# A nanobody against an Exiguobacterium HU protein

The target is an HU family DNA-binding protein from an unclassified Exiguobacterium.

Target sequence: MNRSEFAGELAKDLGLDKQEAISLIDIVFERLIKEVLTEGKVTLSNFGSFELKTRKPTVRKNPNTGEPVVVPERYNIAFKTSRTVKKRVNERINKAKGVNA

Starting nanobody, numbered sequentially rather than by an antibody scheme: EVQLQASGGGLVQPGGSLRLSCAASGITSDDYLMSWYRQAPGKQREVVATINSYGSTHYQDSVEGRFTISRDMAKNTVYLQMNSLKPEDTAVYFCNALEIGYSLDRYWGQGTQVTVSS

Predicted complex (target, then binder):
């Protein structure tokens, strides 16, 4: 399922046109990126957290020449699921398999 | 209190161009999207183009490549540049705002008629 297909399902749930739903999804993620860059971390209760990660510069070996190569400082956003989501996912999978708590 | 004023409609020959304007006031959220809708006689109102508060745009397939939505932040005005107009583009065009806050609040402007006729 890609963004367009996801947006189509969301549009049905919200009574929106598909193109509006795509635009809303873009706002959600642009807002999320902005707040992570500003605050370092965004926590959405009962879903998870998004945290800015800074990776230190490192020296790696060129696999063809063996020469050292400096890899500069890098940035990324890491997502970590909440306990609530982890619990819900396991419960739903176990229910689908016929395993009850 | 959000008010939208659409203008720029008119009569044009096939292959011609028009630019619609939508002056917005009263938007207080940093998160919103602006859309142009159109409604032809006897048809459902349909979204034509959207632009969000971050500048991202999306188009209906039938107008992509011909229409361009844009925004002037200083004037709080959204534009729809319509090129290569076809008779099937004939409709009343409406500006729409969807303001994102505690809830989703939708606002409509008055329609402006676009007629493409040979």

All structures and binding effects described here are computed predictions, not measurements.

## CDR2 and the target's helical surface

Is Y54F predicted to leave binding unaffected? No, modelled binding rises. The binder's Tyr54, in CDR2, rests against the target's Ile27 and Glu30, and Phe54 keeps both contacts while adding the target's Arg31. A ring without a hydroxyl may settle better against the nonpolar parts of these side chains. Y54F is carried forward.

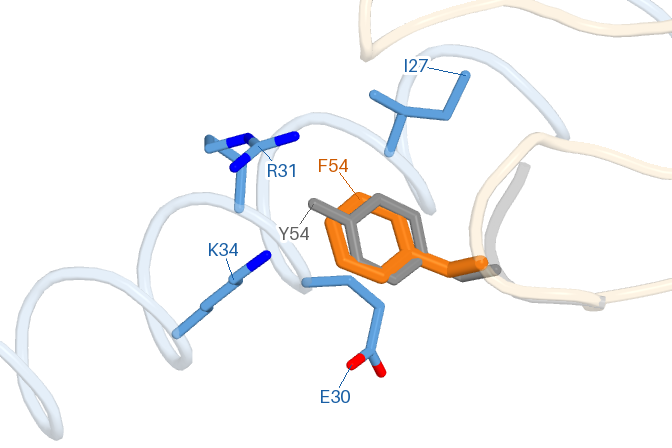
Y54F beside the target's Ile27, Glu30, Arg31 and Lys34, with the old side chain gray, the new one orange and target residues blue. The close-ups each come from a single predicted structure, whose polar contacts are dashed; only those that persist from model to model count as bonds in the text.

What affinity change is expected from S35D with Y59F? A large decrease, with no reliable pose. The binder's Ser35 in CDR1 only grazes the target's Glu20, as its Tyr59 in CDR2 grazes the target's Gln19. An aspartate could repel Glu20, though either substitution may be responsible.

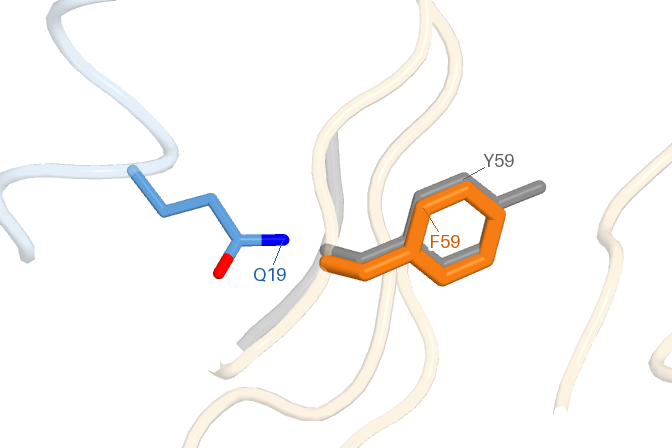
Y59F near the target's Gln19, overlaid on the earlier pose.

What do S35E, F54E and R106K together do to predicted binding? It becomes much weaker, and the binder has no dependable placement. This variant puts one acid near the target's Glu20 and another, in place of the ring, near its Glu30. It also changes the binder's Arg106 in CDR3, which forms a salt bridge with Glu20. Charge repulsion is one plausible cause.

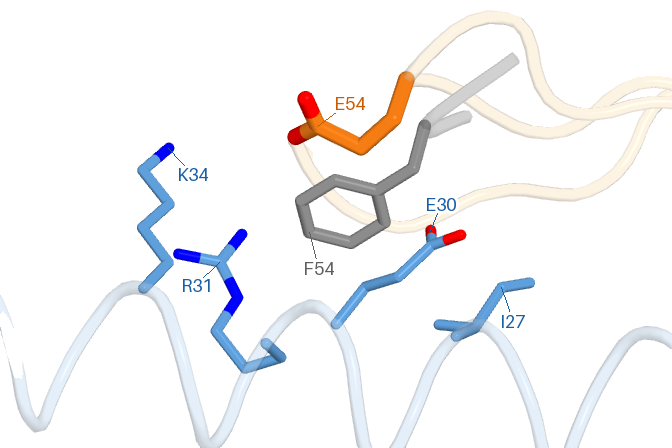
F54E with the target's Ile27, Glu30, Arg31 and Lys34.

Is a variant with D31Q, T50S and F54Q predicted to bind more tightly than the best design so far? No, far more weakly, and its pose is uncertain. The binder's Asp31 in CDR1 gives up the charge that pairs with the target's Arg31. Its Thr50 in CDR2, which contacts the target's Gln19 and Ser23, loses a methyl group, and its Phe54 becomes polar. Any of these could matter.

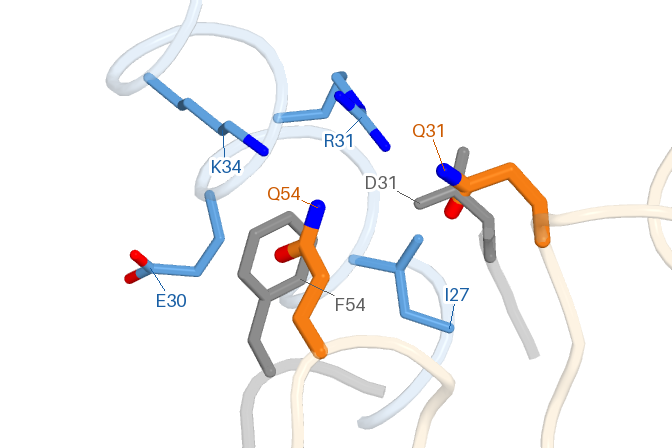
F54Q and D31Q near the target's Ile27, Glu30 and Arg31.

Would N52F with F54T leave modelled binding as it is? No, it drops sharply, leaving no convincing complex. The binder's Asn52 in CDR2 hydrogen-bonds to the backbone of the target's Ser23 and lies against its Ile27. Phenylalanine cannot make that bond and may be too bulky, while threonine at position 54 offers much less surface than the ring.

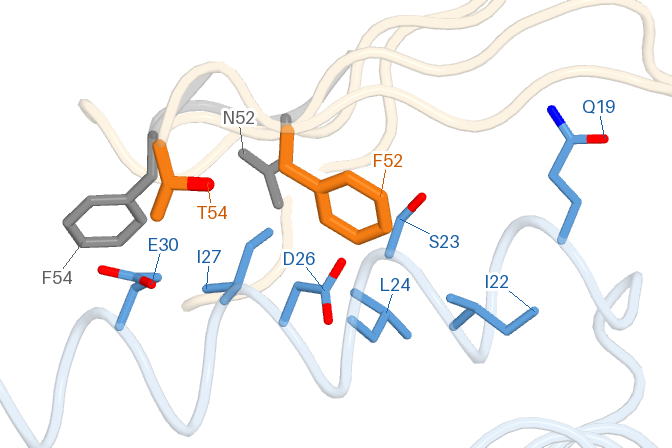
F54T and N52F overlaid on the earlier pose, near the target's Ser23, Asp26, Ile27 and Glu30.

## The edge by the target's Asp26 and Glu30

How is affinity expected to change with M34I, S56N and Y102S? It increases greatly. The binder's Ser56 in CDR2 hydrogen-bonds to the target's Asp26, whereas the longer Asn56 rests on Asp26 and bonds to the target's Glu30. Elsewhere, the binder's framework Tyr37 gains packing against the target's Asp17, and its Asn52 gains a hydrogen bond to the target's Ser23.

Binder positions 34 in CDR1 and 102 in CDR3 make no lasting target contact before or after, but could affect loop shape. No single substitution can take the credit, and all three are kept.

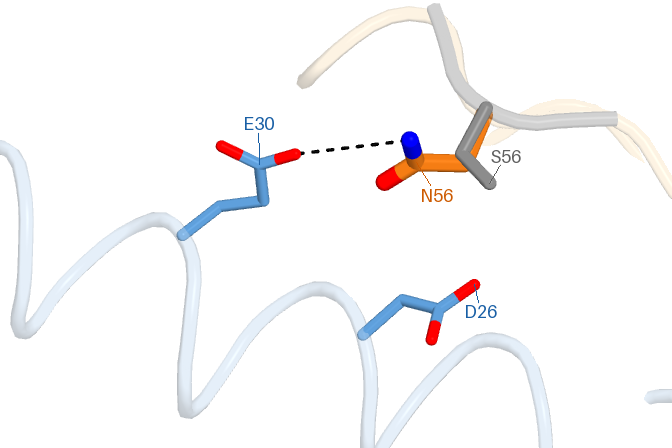
S56N with the target's Asp26 and Glu30.

What consequence do I34M, F54Y and N56S have for predicted binding? It weakens greatly. These reversions leave Y102S as the only difference from the start. The binder's Tyr54 hydrogen-bonds to the target's Arg31 instead of packing against it, and its Ser56 bonds to the target's Asp26 rather than Glu30. Among other shifts, the binder's Leu33 loses the target's Ile27. The earlier gains therefore seem to need at least one of the reverted residues.

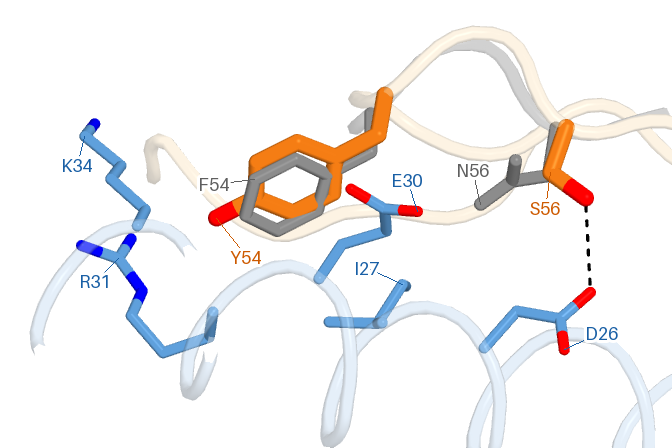
F54Y and N56S with the target's Asp26, Ile27, Glu30 and Arg31.

Does F54L with Y59F give tighter modelled binding than the best design so far? No, binding is much weaker. The binder's Leu54 still meets the target's Ile27 and Glu30 but misses Arg31, while its Phe59 skims the target's Gln19 as tyrosine does. The binder's Asn56 loses both its contacts and its Leu33 loses Ile27, although its Leu104 gains the target's Leu14. Position 54 may need a ring's breadth, but Y59F could also contribute.

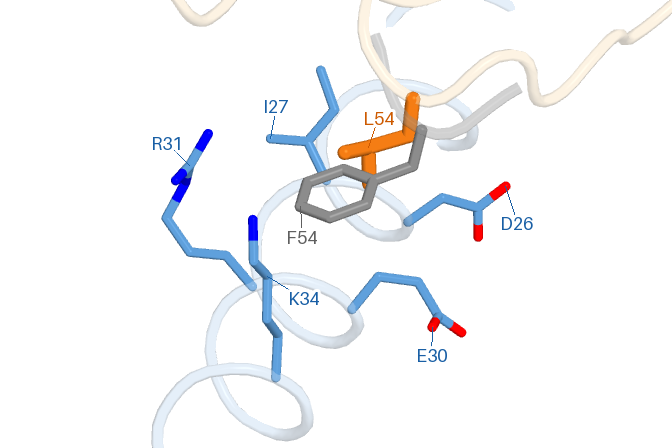
F54L with the target's Asp26, Ile27, Glu30, Arg31 and Lys34.

Is it true that H58Y leaves predicted binding unaffected? Yes, essentially. Like His58, the binder's Tyr58 in CDR2 lies against the target's Gln19, Ile22 and Ser23 and hydrogen-bonds to Asp26, so either polar ring seems to serve. A backbone bond to Gln19 disappears, as do the binder's Asn56 contacts and its Asn52 bond to the Ser23 backbone, at no evident net cost. The best design so far keeps histidine.

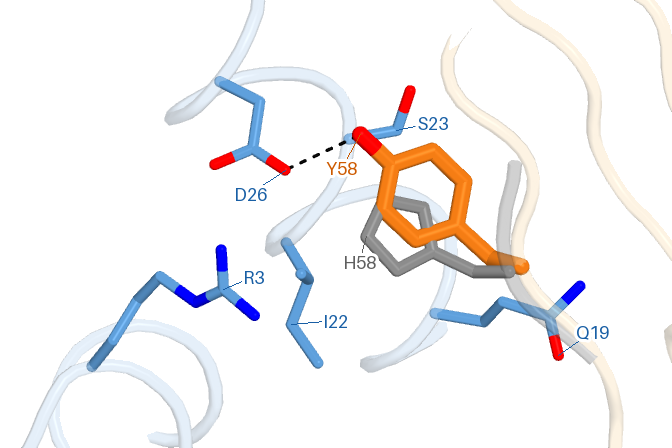
H58Y with the target's Gln19, Ile22, Ser23 and Asp26.

## Where CDR1 and CDR2 meet the helix

What is the expected affinity change for L33Y, T50Q and L104M together? A steep decrease, with no trustworthy pose. The binder's Leu33 in CDR1 sits against the target's Glu20, Ser23 and Ile27. Its Thr50 packs against and hydrogen-bonds to the target's Gln19, and its Leu104 in CDR3 touches the target's Leu24. Tyrosine and glutamine add bulk that may not fit, though the effects cannot be separated.

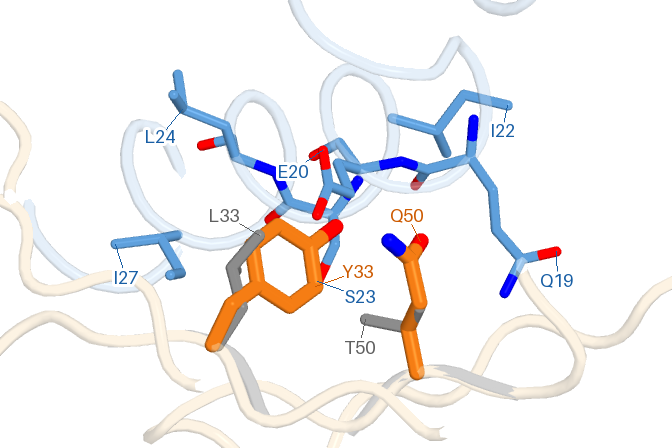
L33Y and T50Q overlaid on the earlier pose, near the target's Gln19, Glu20, Ser23 and Ile27.

What does L33I do to computed binding? It leaves it about the same. The binder's Ile33 keeps the target's Ser23 and Ile27 and trades Glu20 for Leu24, while its Thr50 and His58 each lose an interaction with the target's Gln19. A nonpolar side chain of the same size appears to be an even exchange, and leucine stays.

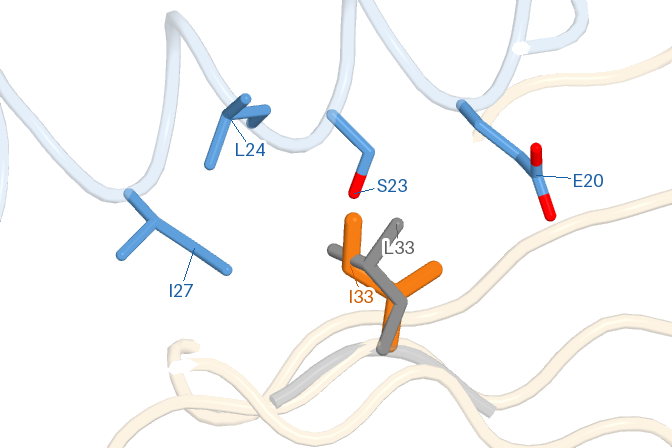
L33I with the target's Glu20, Ser23, Leu24 and Ile27.

Is the variant with L33Q, S35F and Y59A predicted to bind more tightly than the best design so far? No, much more weakly, without a credible pose. The binder's position 33 turns polar beside the target's Ile27, its position 35 gains a large ring near the target's Glu20, and its position 59 loses one. Poorer nonpolar packing, crowding or weakened loop support could each contribute.

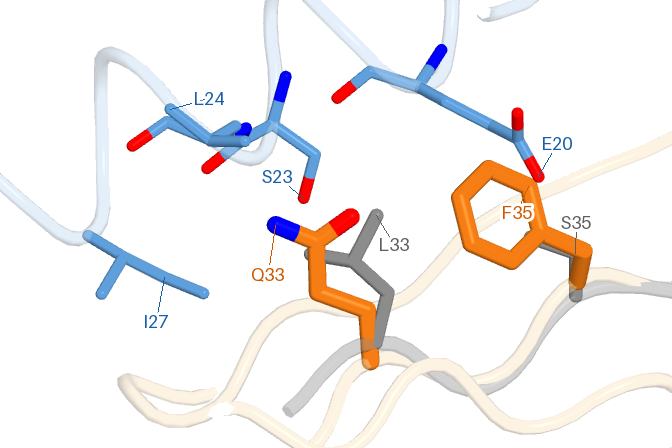
L33Q and S35F overlaid on the earlier pose, near the target's Glu20, Ser23, Leu24 and Ile27.

Would S53K leave predicted binding unchanged? No, it falls greatly, and the binder finds no reliable position. Its Ser53 in CDR2 only brushes the target's Ile27, so there is little direct contact to lose. More likely, lysine is too long for the space, and its positive charge may be unwelcome near the target's Arg31.

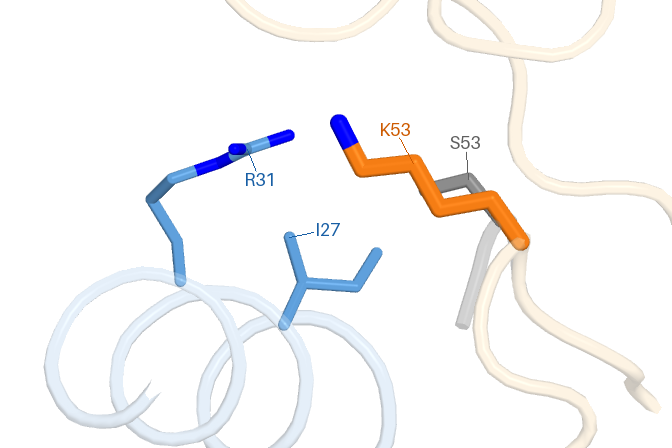
S53K with the target's Ile27 and Arg31.

What affinity change is expected from L33F with F54H? A large decrease, again without a dependable pose. Both binder positions pack against the target's Ile27 in the best design so far. A rigid ring at 33 may crowd the helix, and the smaller, more polar histidine at 54 may cover it less well.

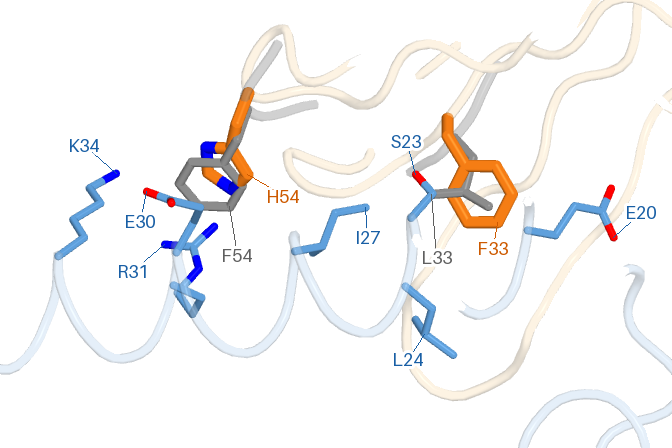
L33F and F54H along the target's Glu20, Ser23, Leu24, Ile27, Glu30 and Arg31.

## Around the target's Ile27 and Arg31

What consequence does Y32F have for modelled binding? Binding becomes weaker. The binder's Tyr32 in CDR1 scarcely reaches the target's Ile27, and Phe32 has no steady contact. Its neighbours change more: the binder's Asp31 and Leu33 both lose Ile27, and Asp31 loses its salt bridge to the target's Arg31. The hydroxyl may help hold CDR1 in place.

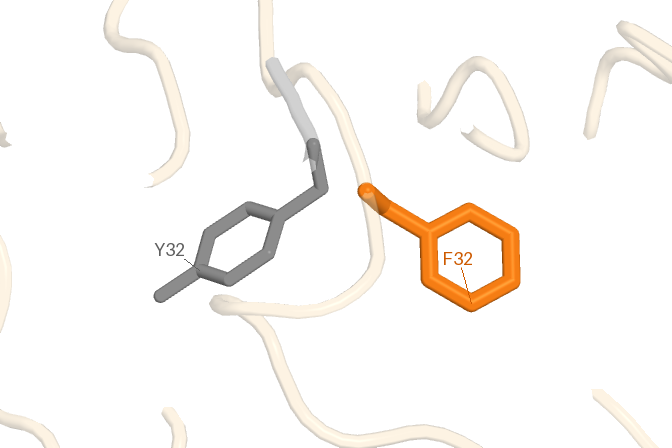
Y32F, with no target residue close enough to be drawn.

Does S53L give tighter predicted binding than the best design so far? No, binding is weaker. The binder's Leu53 does pack against the target's Ile27, but its Asp31 and Leu33 lose that residue, and the salt bridge to the target's Arg31 breaks. As with lysine, a larger side chain here seems to cost more than it brings, perhaps by displacing CDR1.

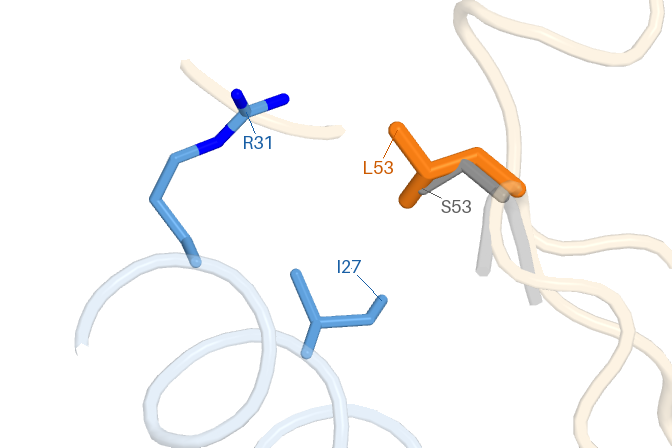
S53L with the target's Ile27 and Arg31.

Is L33M with H58Y expected to leave binding unaffected? No, predicted binding rises. The binder's Met33 keeps the target's Glu20 and Ser23 and exchanges Ile27 for Leu24. Its Tyr58 retains all the histidine's contacts, including the backbone bond to the target's Gln19. As with H58Y alone, the binder's Asn56 contacts and its Asn52 bond to the Ser23 backbone are lost.

Since H58Y alone is neutral, the gain probably comes from the flexible methionine, by itself or together with tyrosine. Both substitutions are carried forward.

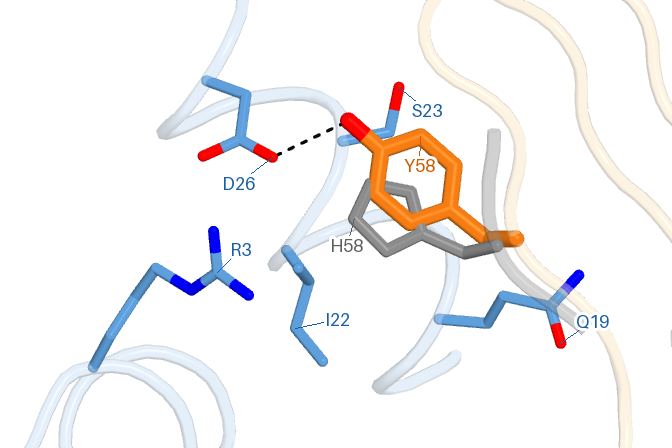
H58Y with the target's Gln19, Ile22, Ser23 and Asp26.

How is affinity expected to change with D31E and R106Y? It decreases greatly, and no convincing pose remains. The binder's Asp31 and Arg106 form salt bridges with the target's Arg31 and Glu20, respectively. Glutamate keeps the charge but alters the reach, while tyrosine cannot form a salt bridge. Either change could explain the loss.

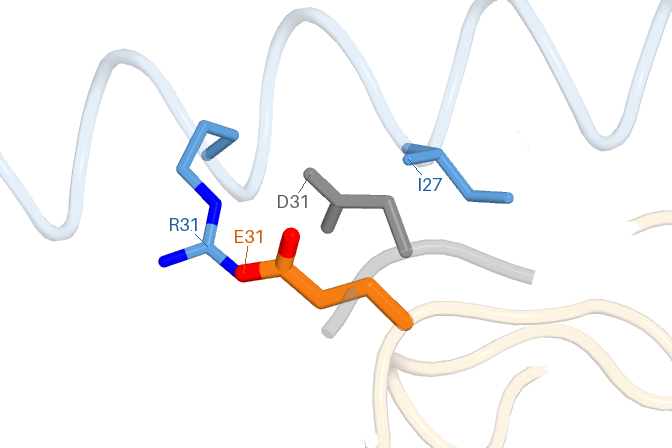
D31E overlaid on the earlier pose, near the target's Ile27 and Arg31.

## The interface as a whole

The best design overall carries L33M, M34I, Y54F, S56N, H58Y and Y102S. It is predicted to bind far better than the starting nanobody, with moderate confidence in the modelled interface.

Final sequence: EVQLQASGGGLVQPGGSLRLSCAASGITSDDYMISWYRQAPGKQREVVATINSFGNTYYQDSVEGRFTISRDMAKNTVYLQMNSLKPEDTAVYFCNALEIGSSLDRYWGQGTQVTVSS

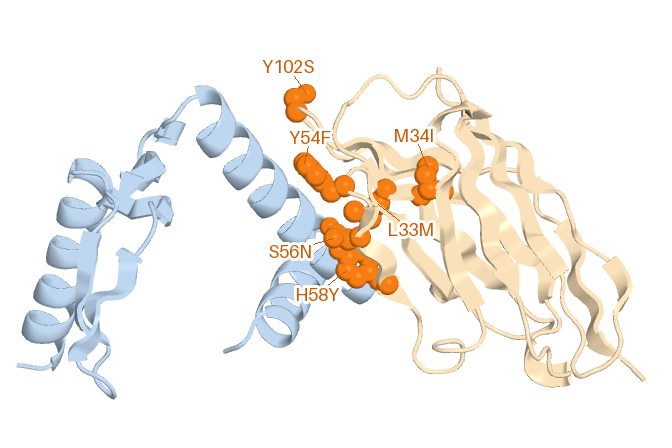
The final complex, with the target pale blue, the binder pale orange and side chains that differ from the start as orange spheres.

The predictions favor a binder that covers the target's helical surface from Gln19 to Arg31. At binder position 54 they favor phenylalanine, lying across the target's Ile27, Glu30 and Arg31. Position 33 suits a nonpolar, nonaromatic side chain, preferably methionine when paired with Tyr58. Position 58 accepts histidine or tyrosine, either able to pack and to bond to the target's Asp26. The binder's Ile34, Asn56 and Ser102 help as a group, though none has a steady target contact in the final model.

The favored designs also keep the binder's Asp31 and Arg106 as salt-bridge partners, its Thr50 and Asn52 as compact hydrogen-bonding residues, and its Ile100 against the target's Leu24 and Ile27. The binder's framework Tyr37, Val47 and Gln60 meet the target around Asp17, Gln19 and Glu20, although they are never varied.

The clearest things to avoid are enlarging the binder's Ser53 and removing the hydroxyl from its Tyr32. Acidic or bulky residues at 35, rings at 33 or 52, and polar replacements at 54 also look unfavorable, though that evidence comes mostly from combined substitutions.